User: The target is a thioesterase from Actinomycetota: MTGPAAGDTHSYETEVTADMAPPHLPVVVLSTPSMIMLMEMASLRAVQDSVGDGNTTVGTHVDVAHRAAALEGEPLTVTSTVTEVDGRRIVFAVKVVSGGKTIGEGRHERFVVPDRFGD

The starting design is a 67-residue minibinder: MRILRKIKFTSDILGRTVRVRLRLFIDDDGRKRASLRVIVDGDGEVEEIEFPDIDYEEAWKELFYYI

Computed backbone of the complex, before any changes:
Amino acid sequence: MTGPAAGDTHSYETEVTADMAPPHLPVVVLSTPSMIMLMEMASLRAVQDSVGDGNTTVGTHVDVAHRAAALEGEPLTVTSTVTEVDGRRIVFAVKVVSGGKTIGEGRHERFVVPDRFGD
Amino acid sequence: MRILRKIKFTSDILGRTVRVRLRLFIDDDGRKRASLRVIVDGDGEVEEIEFPDIDYEEAWKELFYYI
Repeated sequence: MTGPAAGDTHSYETEVTADMAPPHLPVVVLSTPSMIMLMEMASLRAVQDSVGDGNTTVGTHVDVAHRAAALEGEPLTVTSTVTEVDGRRIVFAVKVVSGGKTIGEGRHERFVVPDRFGD
Repeated sequence: MRILRKIKFTSDILGRTVRVRLRLFIDDDGRKRASLRVIVDGDGEVEEIEFPDIDYEEAWKELFYYI
């Protein structure tokens, strides 16, 4: 019923796959761009049901640290929590873990926009 | 010029510290462009590489080279 609120959270699980790795390295390791994509997906999902019919969000800022390697096949838990809502601007704390190891974490901002280009 | 996204990250997973600032924008001709700055700090050596205005897709390709 209400819009997004601080504390709103989404978590999902996945695993490191070959398409998430830098192509020039001999080892499959989660790339930073891929980690950011996972974090943005969790953030989108955390608020999509609360931004109203006909609306979605777009990512406007990312400020994260990639702290540890995650190799092919390692499980990933991706979590995004709303920390602030300011009109159409939503701020998230994002985190990726593998087991007990923090892979990366930081802040993300999204902006509420119409879901599709107008008819 | 209209800025669409700002991406900042630090990565230290490959035996070196990489700091990245990436801005994605639309130029006056409506084309997606990027401003990319990469600082690599490894084993006492610091390198800074800057691409103030490059193609949007090329910016992502450059990032994969450093990560």

Where does it sit on the target?

Advisor: The binder's first strand pairs with the target strand from T60 to H66 through backbone hydrogen bonds. Binder R5 forms a salt bridge with target E40, while the binder's helix lies against target P22, P23, S31 and P33. All structures and outcomes here are computed, with no experiment to confirm them.

User: Would a variant with R5L and I13V bind weaker or stronger than the starting design?

Advisor: Weaker, the prediction suggests. Leucine at binder strand position 5 rests against target T60 but cannot keep the salt bridge to E40. In the following binder loop, the shorter V13 keeps target H66, A68 and A69 but loses R67. This pair alone cannot separate the two effects. The starting design remains the current lead, which changes only when a variant improves on it.

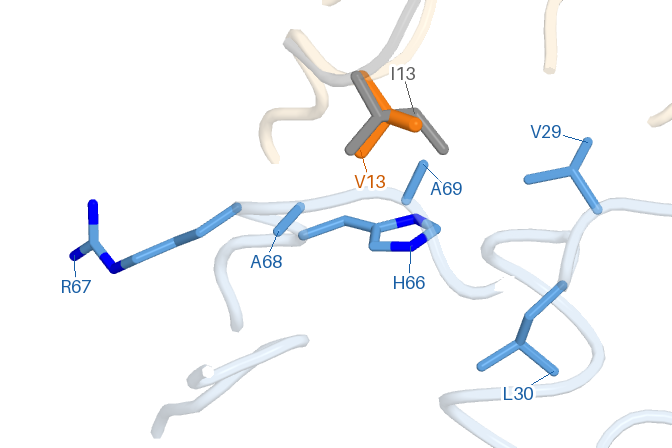
Binder I13V, old side chain in gray and new in orange, with target V29, L30 and H66 to A69 in blue. Dashes in these pictures mark polar contacts in a single prediction; the text follows the consensus of the predictions, so the two can differ.

User: Describe the change in predicted affinity from D12E.

Advisor: Predicted affinity holds steady. This binder loop residue hydrogen-bonds to target H66 through its backbone, which either acid can do. Binder I13 loses contact with target R67 at no evident cost.

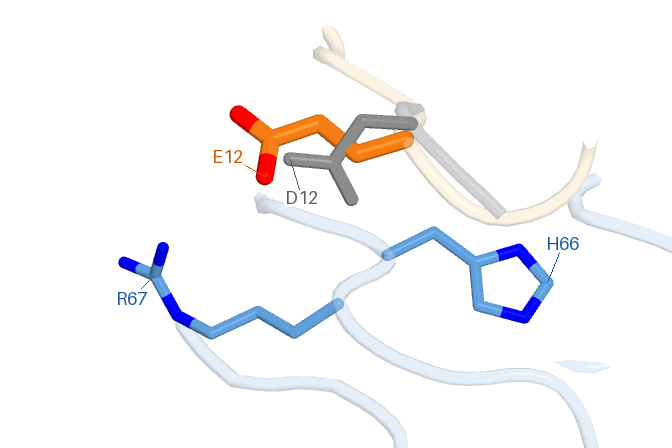
Binder D12E beside target H66 and R67.

User: Does L4R make the binder stickier?

Advisor: No, it is modelled as about equally sticky. Both side chains at this strand position only graze target G59 and T60. New contacts elsewhere, binder R5 with target T60 and binder L14 with target L25, bring no clear benefit.

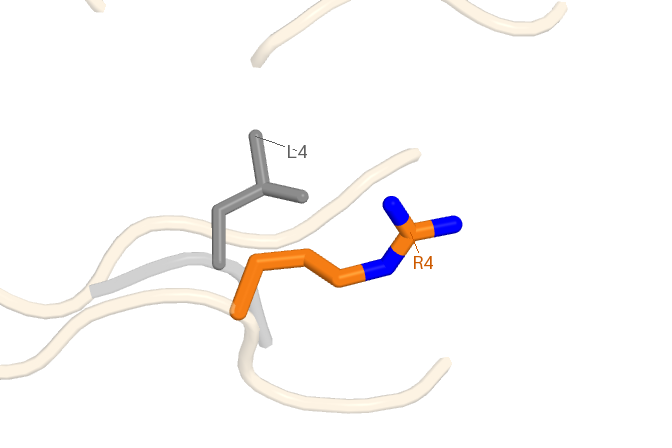
Binder L4R, with no target residue near enough to draw.

User: With K8E, is binding tightened or loosened?

Advisor: Seemingly neither, as computed. The binder strand keeps its backbone bonds to target V62 and V64. Glutamate adds a hydrogen bond to target H61 but sits near the negative charge of target D63, so the effects may cancel.

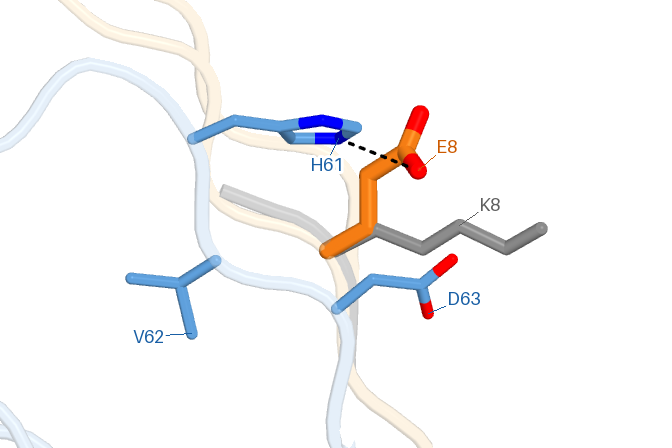
Binder K8E with target H61, V62 and D63.

User: Would one expect the L14F variant to bind less well than the current lead?

Advisor: No, comparable binding is expected. Leucine in this binder loop just brushes target L25, whereas the larger ring lies against both L25 and V29. Binder R5 also meets target T60. The contacts do not explain why the extra packing earns nothing.

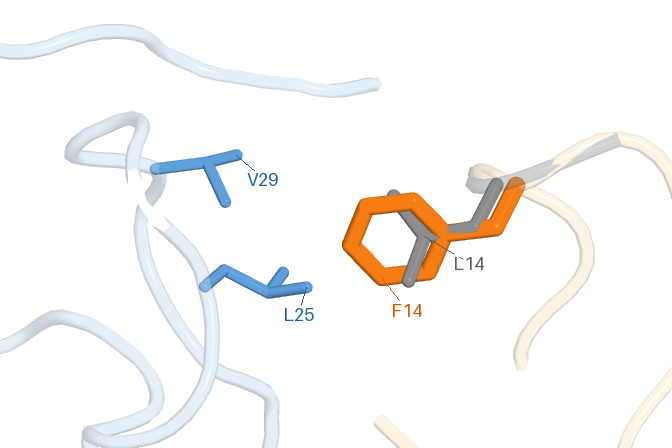
Binder L14F with target L25 and V29.

User: Would I13V alone bind weaker or stronger?

Advisor: Probably neither; the predictions are roughly equal. Valine again gives up target R67 while keeping H66, A68 and A69. Since that is tolerated, the earlier pair's setback points to R5L, probably through the lost salt bridge.

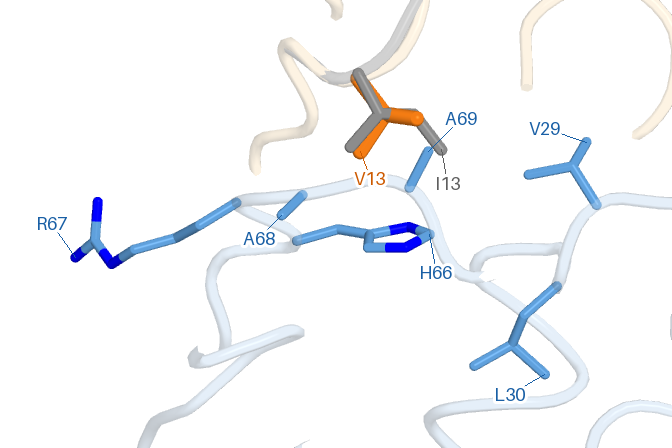
Binder I13V among target V29, L30 and H66 to A69.

User: What happens to predicted affinity with L63G?

Advisor: Predicted affinity falls. Leucine in the binder helix only skims target P33; glycine has no lasting target contact, and binder F64 loses target S31. Glycine's flexibility and missing side chain may unsettle the helix.

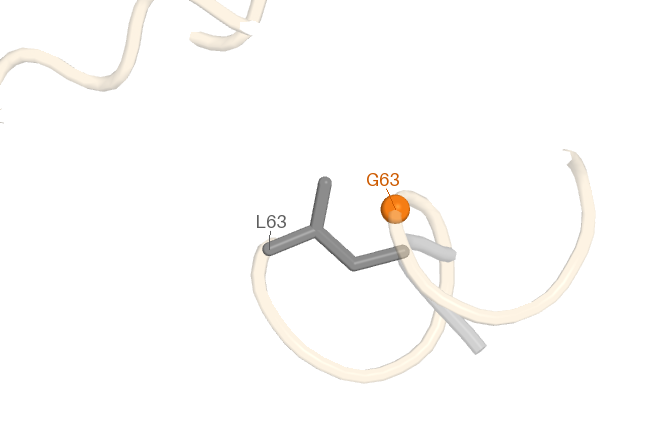
Binder L63G, with the old binder overlaid on the new pose and no target residue near enough to draw.

User: Does T10V make the binder stickier?

Advisor: Yes, it is predicted to be stickier, and becomes the current lead. Backbone bonds to target V64 and H66 persist, and valine adds packing against target A65. Exchanging a hydroxyl for a methyl keeps the branched shape that strands favor and probably suits that nonpolar neighbour. Binder D12 also gains a salt bridge to target R67, while binder R5 hydrogen-bonds to the target's G59 backbone and leans on T60.

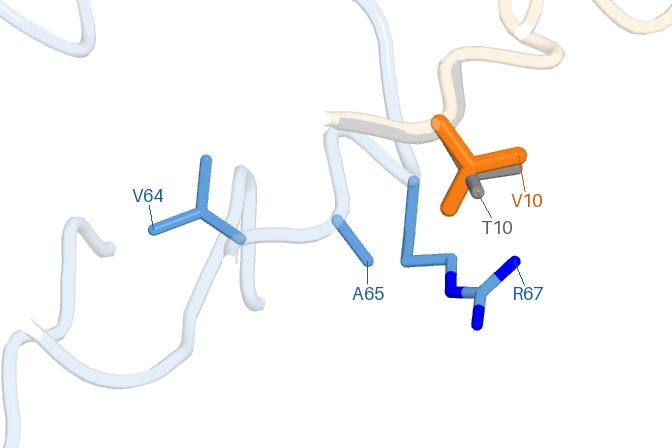
Binder T10V with target V64, A65 and R67.

User: With K6R and F9Y together, is binding tightened or loosened?

Advisor: Tightened, by the look of the prediction, so both join T10V in the current lead. On the binder strand, R6 keeps the backbone bonds to target T60 and V62, and Y9 covers target T32, I36 and V64 as phenylalanine does. The new contacts lie elsewhere: binder L63 against target P33, and binder I67 against target V29. The helix may settle better, but neither substitution can be credited alone.

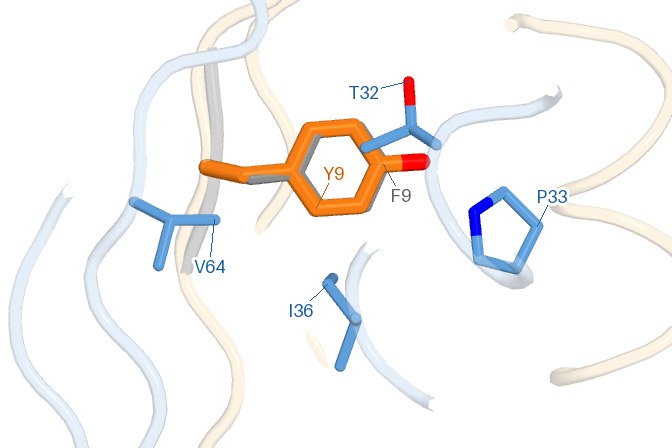
Binder F9Y with target T32, P33, I36 and V64.

User: Would one anticipate poorer binding from L4Q?

Advisor: Yes, weaker binding is predicted. Glutamine loses leucine's faint contact with target G59 and T60, and the pose shifts. Binder V18 now pairs with target H66, and binder R19 forms a salt bridge with target D63, but binder R5 lets go of target E40, G59 and T60. The new arrangement apparently fails to compensate.

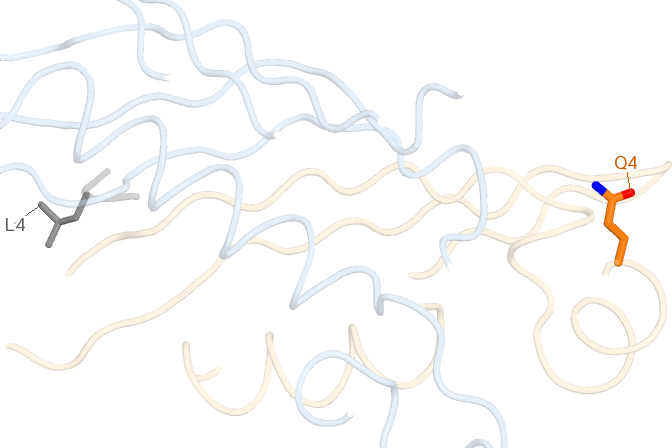
Binder L4Q, with the old binder overlaid on the new pose and no target residue within drawing range.

User: Would the R6E variant bind weaker or stronger than the current lead?

Advisor: Probably neither; modelled binding is roughly equal. Glutamate retains the backbone bonds to target T60 and V62, adding a hydrogen bond and packing with H61. Tolerance of a reversed charge suggests that this position works mainly through its backbone. The lead keeps R6.

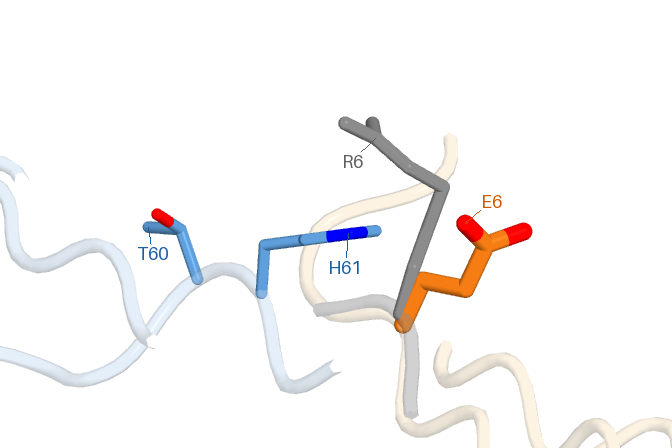
Binder R6E beside target T60 and H61.

User: Describe how R5M changes predicted affinity.

Advisor: Predicted affinity drops. Methionine lies against target G59 and T60, but supplies neither the salt bridge to E40 nor the hydrogen bond to the G59 backbone. A new contact between binder F64 and target A21 does not rescue it. As with leucine, nonpolar packing seems a poor replacement for arginine's charged tip.

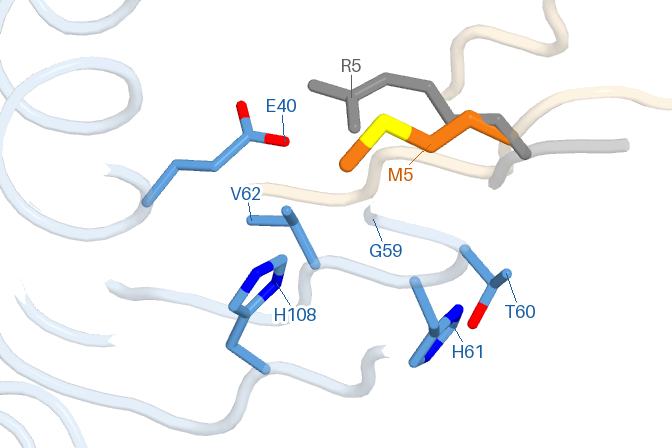
Binder R5M with target E40, G59 to V62 and H108.

User: Does L4T make the binder stickier?

Advisor: No, it is predicted to be far less sticky. Locally, little changes: threonine grazes target T60 and no longer G59. Elsewhere, binder R5, Y9 and V10 lose their packing on target T60, I36 and A65, respectively, despite gains such as binder M1 against target F117. The strand may sit less snugly, though position 4's own contacts do not explain so large a loss.

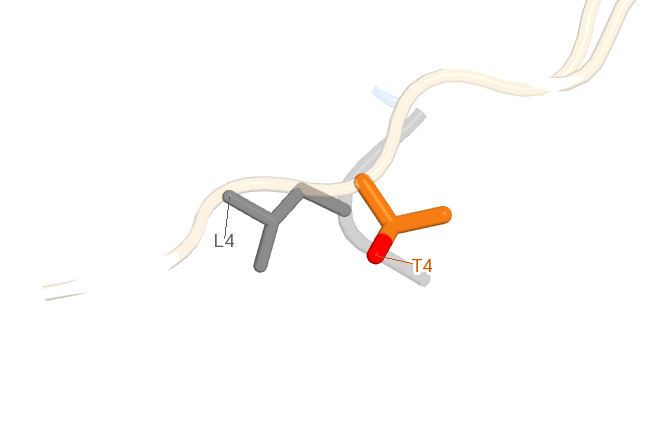
Binder L4T, with no target residue close enough to show.

User: Does K8G tighten or loosen binding?

Advisor: Seemingly neither, in the prediction. Glycine gives up lysine's packing against target D63 but preserves the backbone bonds to V62 and V64. Together with K8E, this suggests that the side chain here matters little.

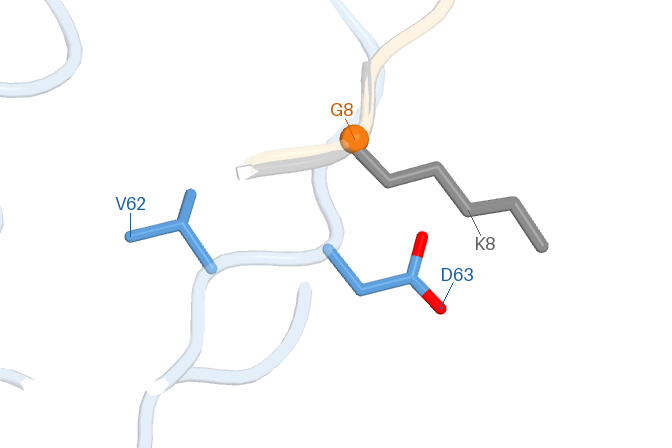
Binder K8G beside target V62 and D63.

User: Would one expect the W60E variant to bind less well?

Advisor: Yes, weaker binding is expected. Tryptophan reaches from the binder helix to target P33 and M37, while glutamate finds no stable contact. Binder L63 also loses target P33, and binder I67 loses target V29. This nonpolar patch probably prefers a broad ring to a charge.

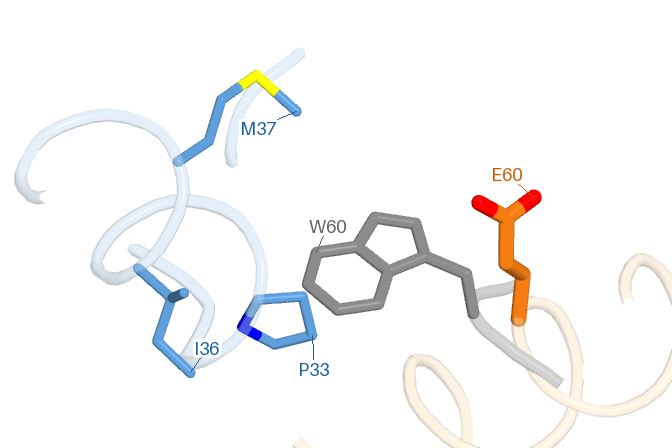
Binder W60E with target P33, I36 and M37.

User: Would the F64E variant bind weaker or stronger?

Advisor: Stronger, the prediction suggests, and it becomes the current lead. Phenylalanine in the binder helix rests on target P23, S31 and P33. Glutamate still touches both prolines and turns the S31 contact into a hydrogen bond, plausibly a better match for serine. The gain comes even though binder W60, L63 and I67 lose packing on target M37, P33 and V29, respectively.

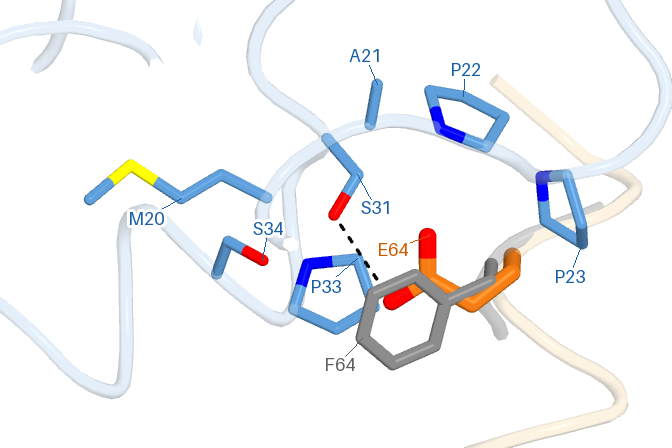
Binder F64E among target M20 to P23, S31, P33 and S34.

User: How does predicted affinity respond to L63Y?

Advisor: Predicted affinity falls sharply. Tyrosine presses against target P33, which leucine hardly reaches, but binder W60 loses that proline. Binder Y9 also loses target I36, and binder R5 its packing on target G59. The bulky ring may displace more useful contacts. With glycine also unfavorable, leucine's intermediate size seems to fit.

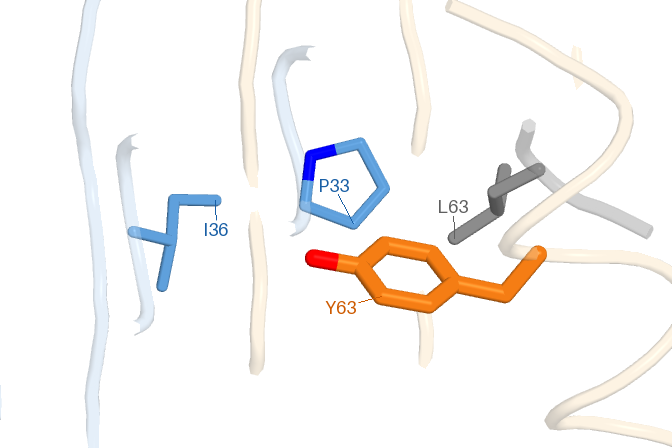
Binder L63Y with target P33 and I36.

User: Do E64D and I67S together make the binder stickier?

Advisor: No, less sticky, as modelled. The shorter aspartate keeps target P23 but loses P33 and the hydrogen bond to S31. At the binder's tail, serine trades isoleucine's packing against target P22 and S31 for a hydrogen bond to the T32 backbone. Binder W60 also loses target I36. Shorter reach may matter at either position, but the effects cannot be separated.

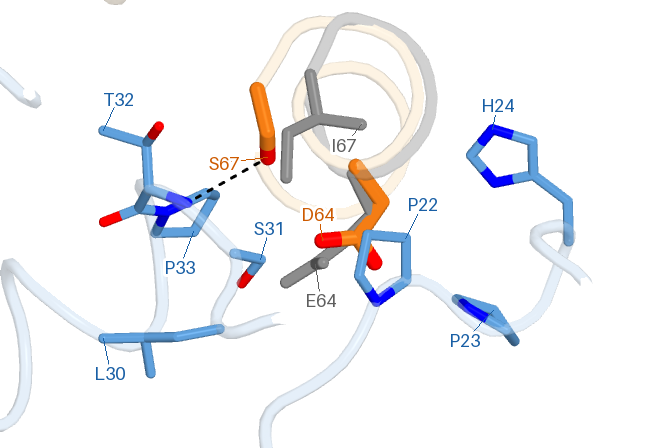
Binder E64D and I67S with target P22 to H24 and L30 to P33.

User: With Y65R, is binding tightened or loosened?

Advisor: Greatly loosened, judging by the prediction. Tyrosine in the binder helix lies against target P23 and H24, whereas arginine only brushes H24. Binder E64 also loses its hydrogen bond to target S31, and binder W60 its contact with target I36. Aromatic rings pack well against proline and histidine, so this one may hold the helix in place.

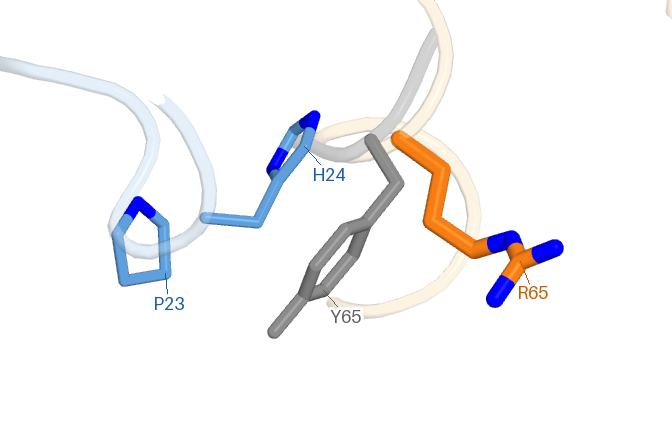
Binder Y65R beside target P23 and H24.

User: Which design comes out best overall?

Advisor: The one carrying K6R, F9Y, T10V and F64E. It is predicted to bind far better than the start, with a confidently modelled interface.

Its sequence is: MRILRRIKYVSDILGRTVRVRLRLFIDDDGRKRASLRVIVDGDGEVEEIEFPDIDYEEAWKELEYYI

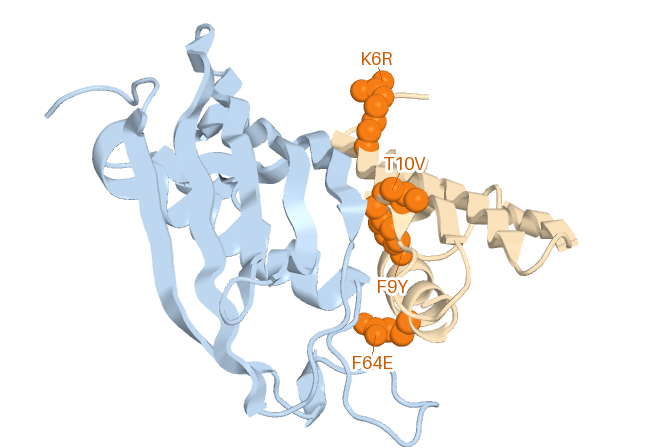
The whole final complex, with the target pale blue, the binder pale orange and side chains that differ from the start as orange spheres.

User: What does this target want from a binder?

Advisor: The predictions favor backbone pairing from binder positions 6, 8, 10 and 12 to the target strand between T60 and H66. Along that stretch they favor arginine at 5 for target E40 and nonpolar valine at 10 for target A65. Binder I7 covers target V62, and an aromatic ring at 9 covers target T32, I36 and V64. Binder positions 6, 8, 12, 13 and 14 tolerate the substitutions tried.

On the binder helix, they favor tryptophan at 60 against target P33 and I36, medium-sized leucine at 63, glutamate at 64 reaching target S31, and tyrosine at 65 against target P23 and H24.

They disfavor nonpolar replacements for binder R5, glutamine or threonine at 4, glycine or tyrosine at 63, glutamate at 60, arginine at 65, and shortening 64 and 67 together. Positions 4 and 63 deserve particular care: they scarcely touch the target, yet changing them can disturb predicted contacts across the interface.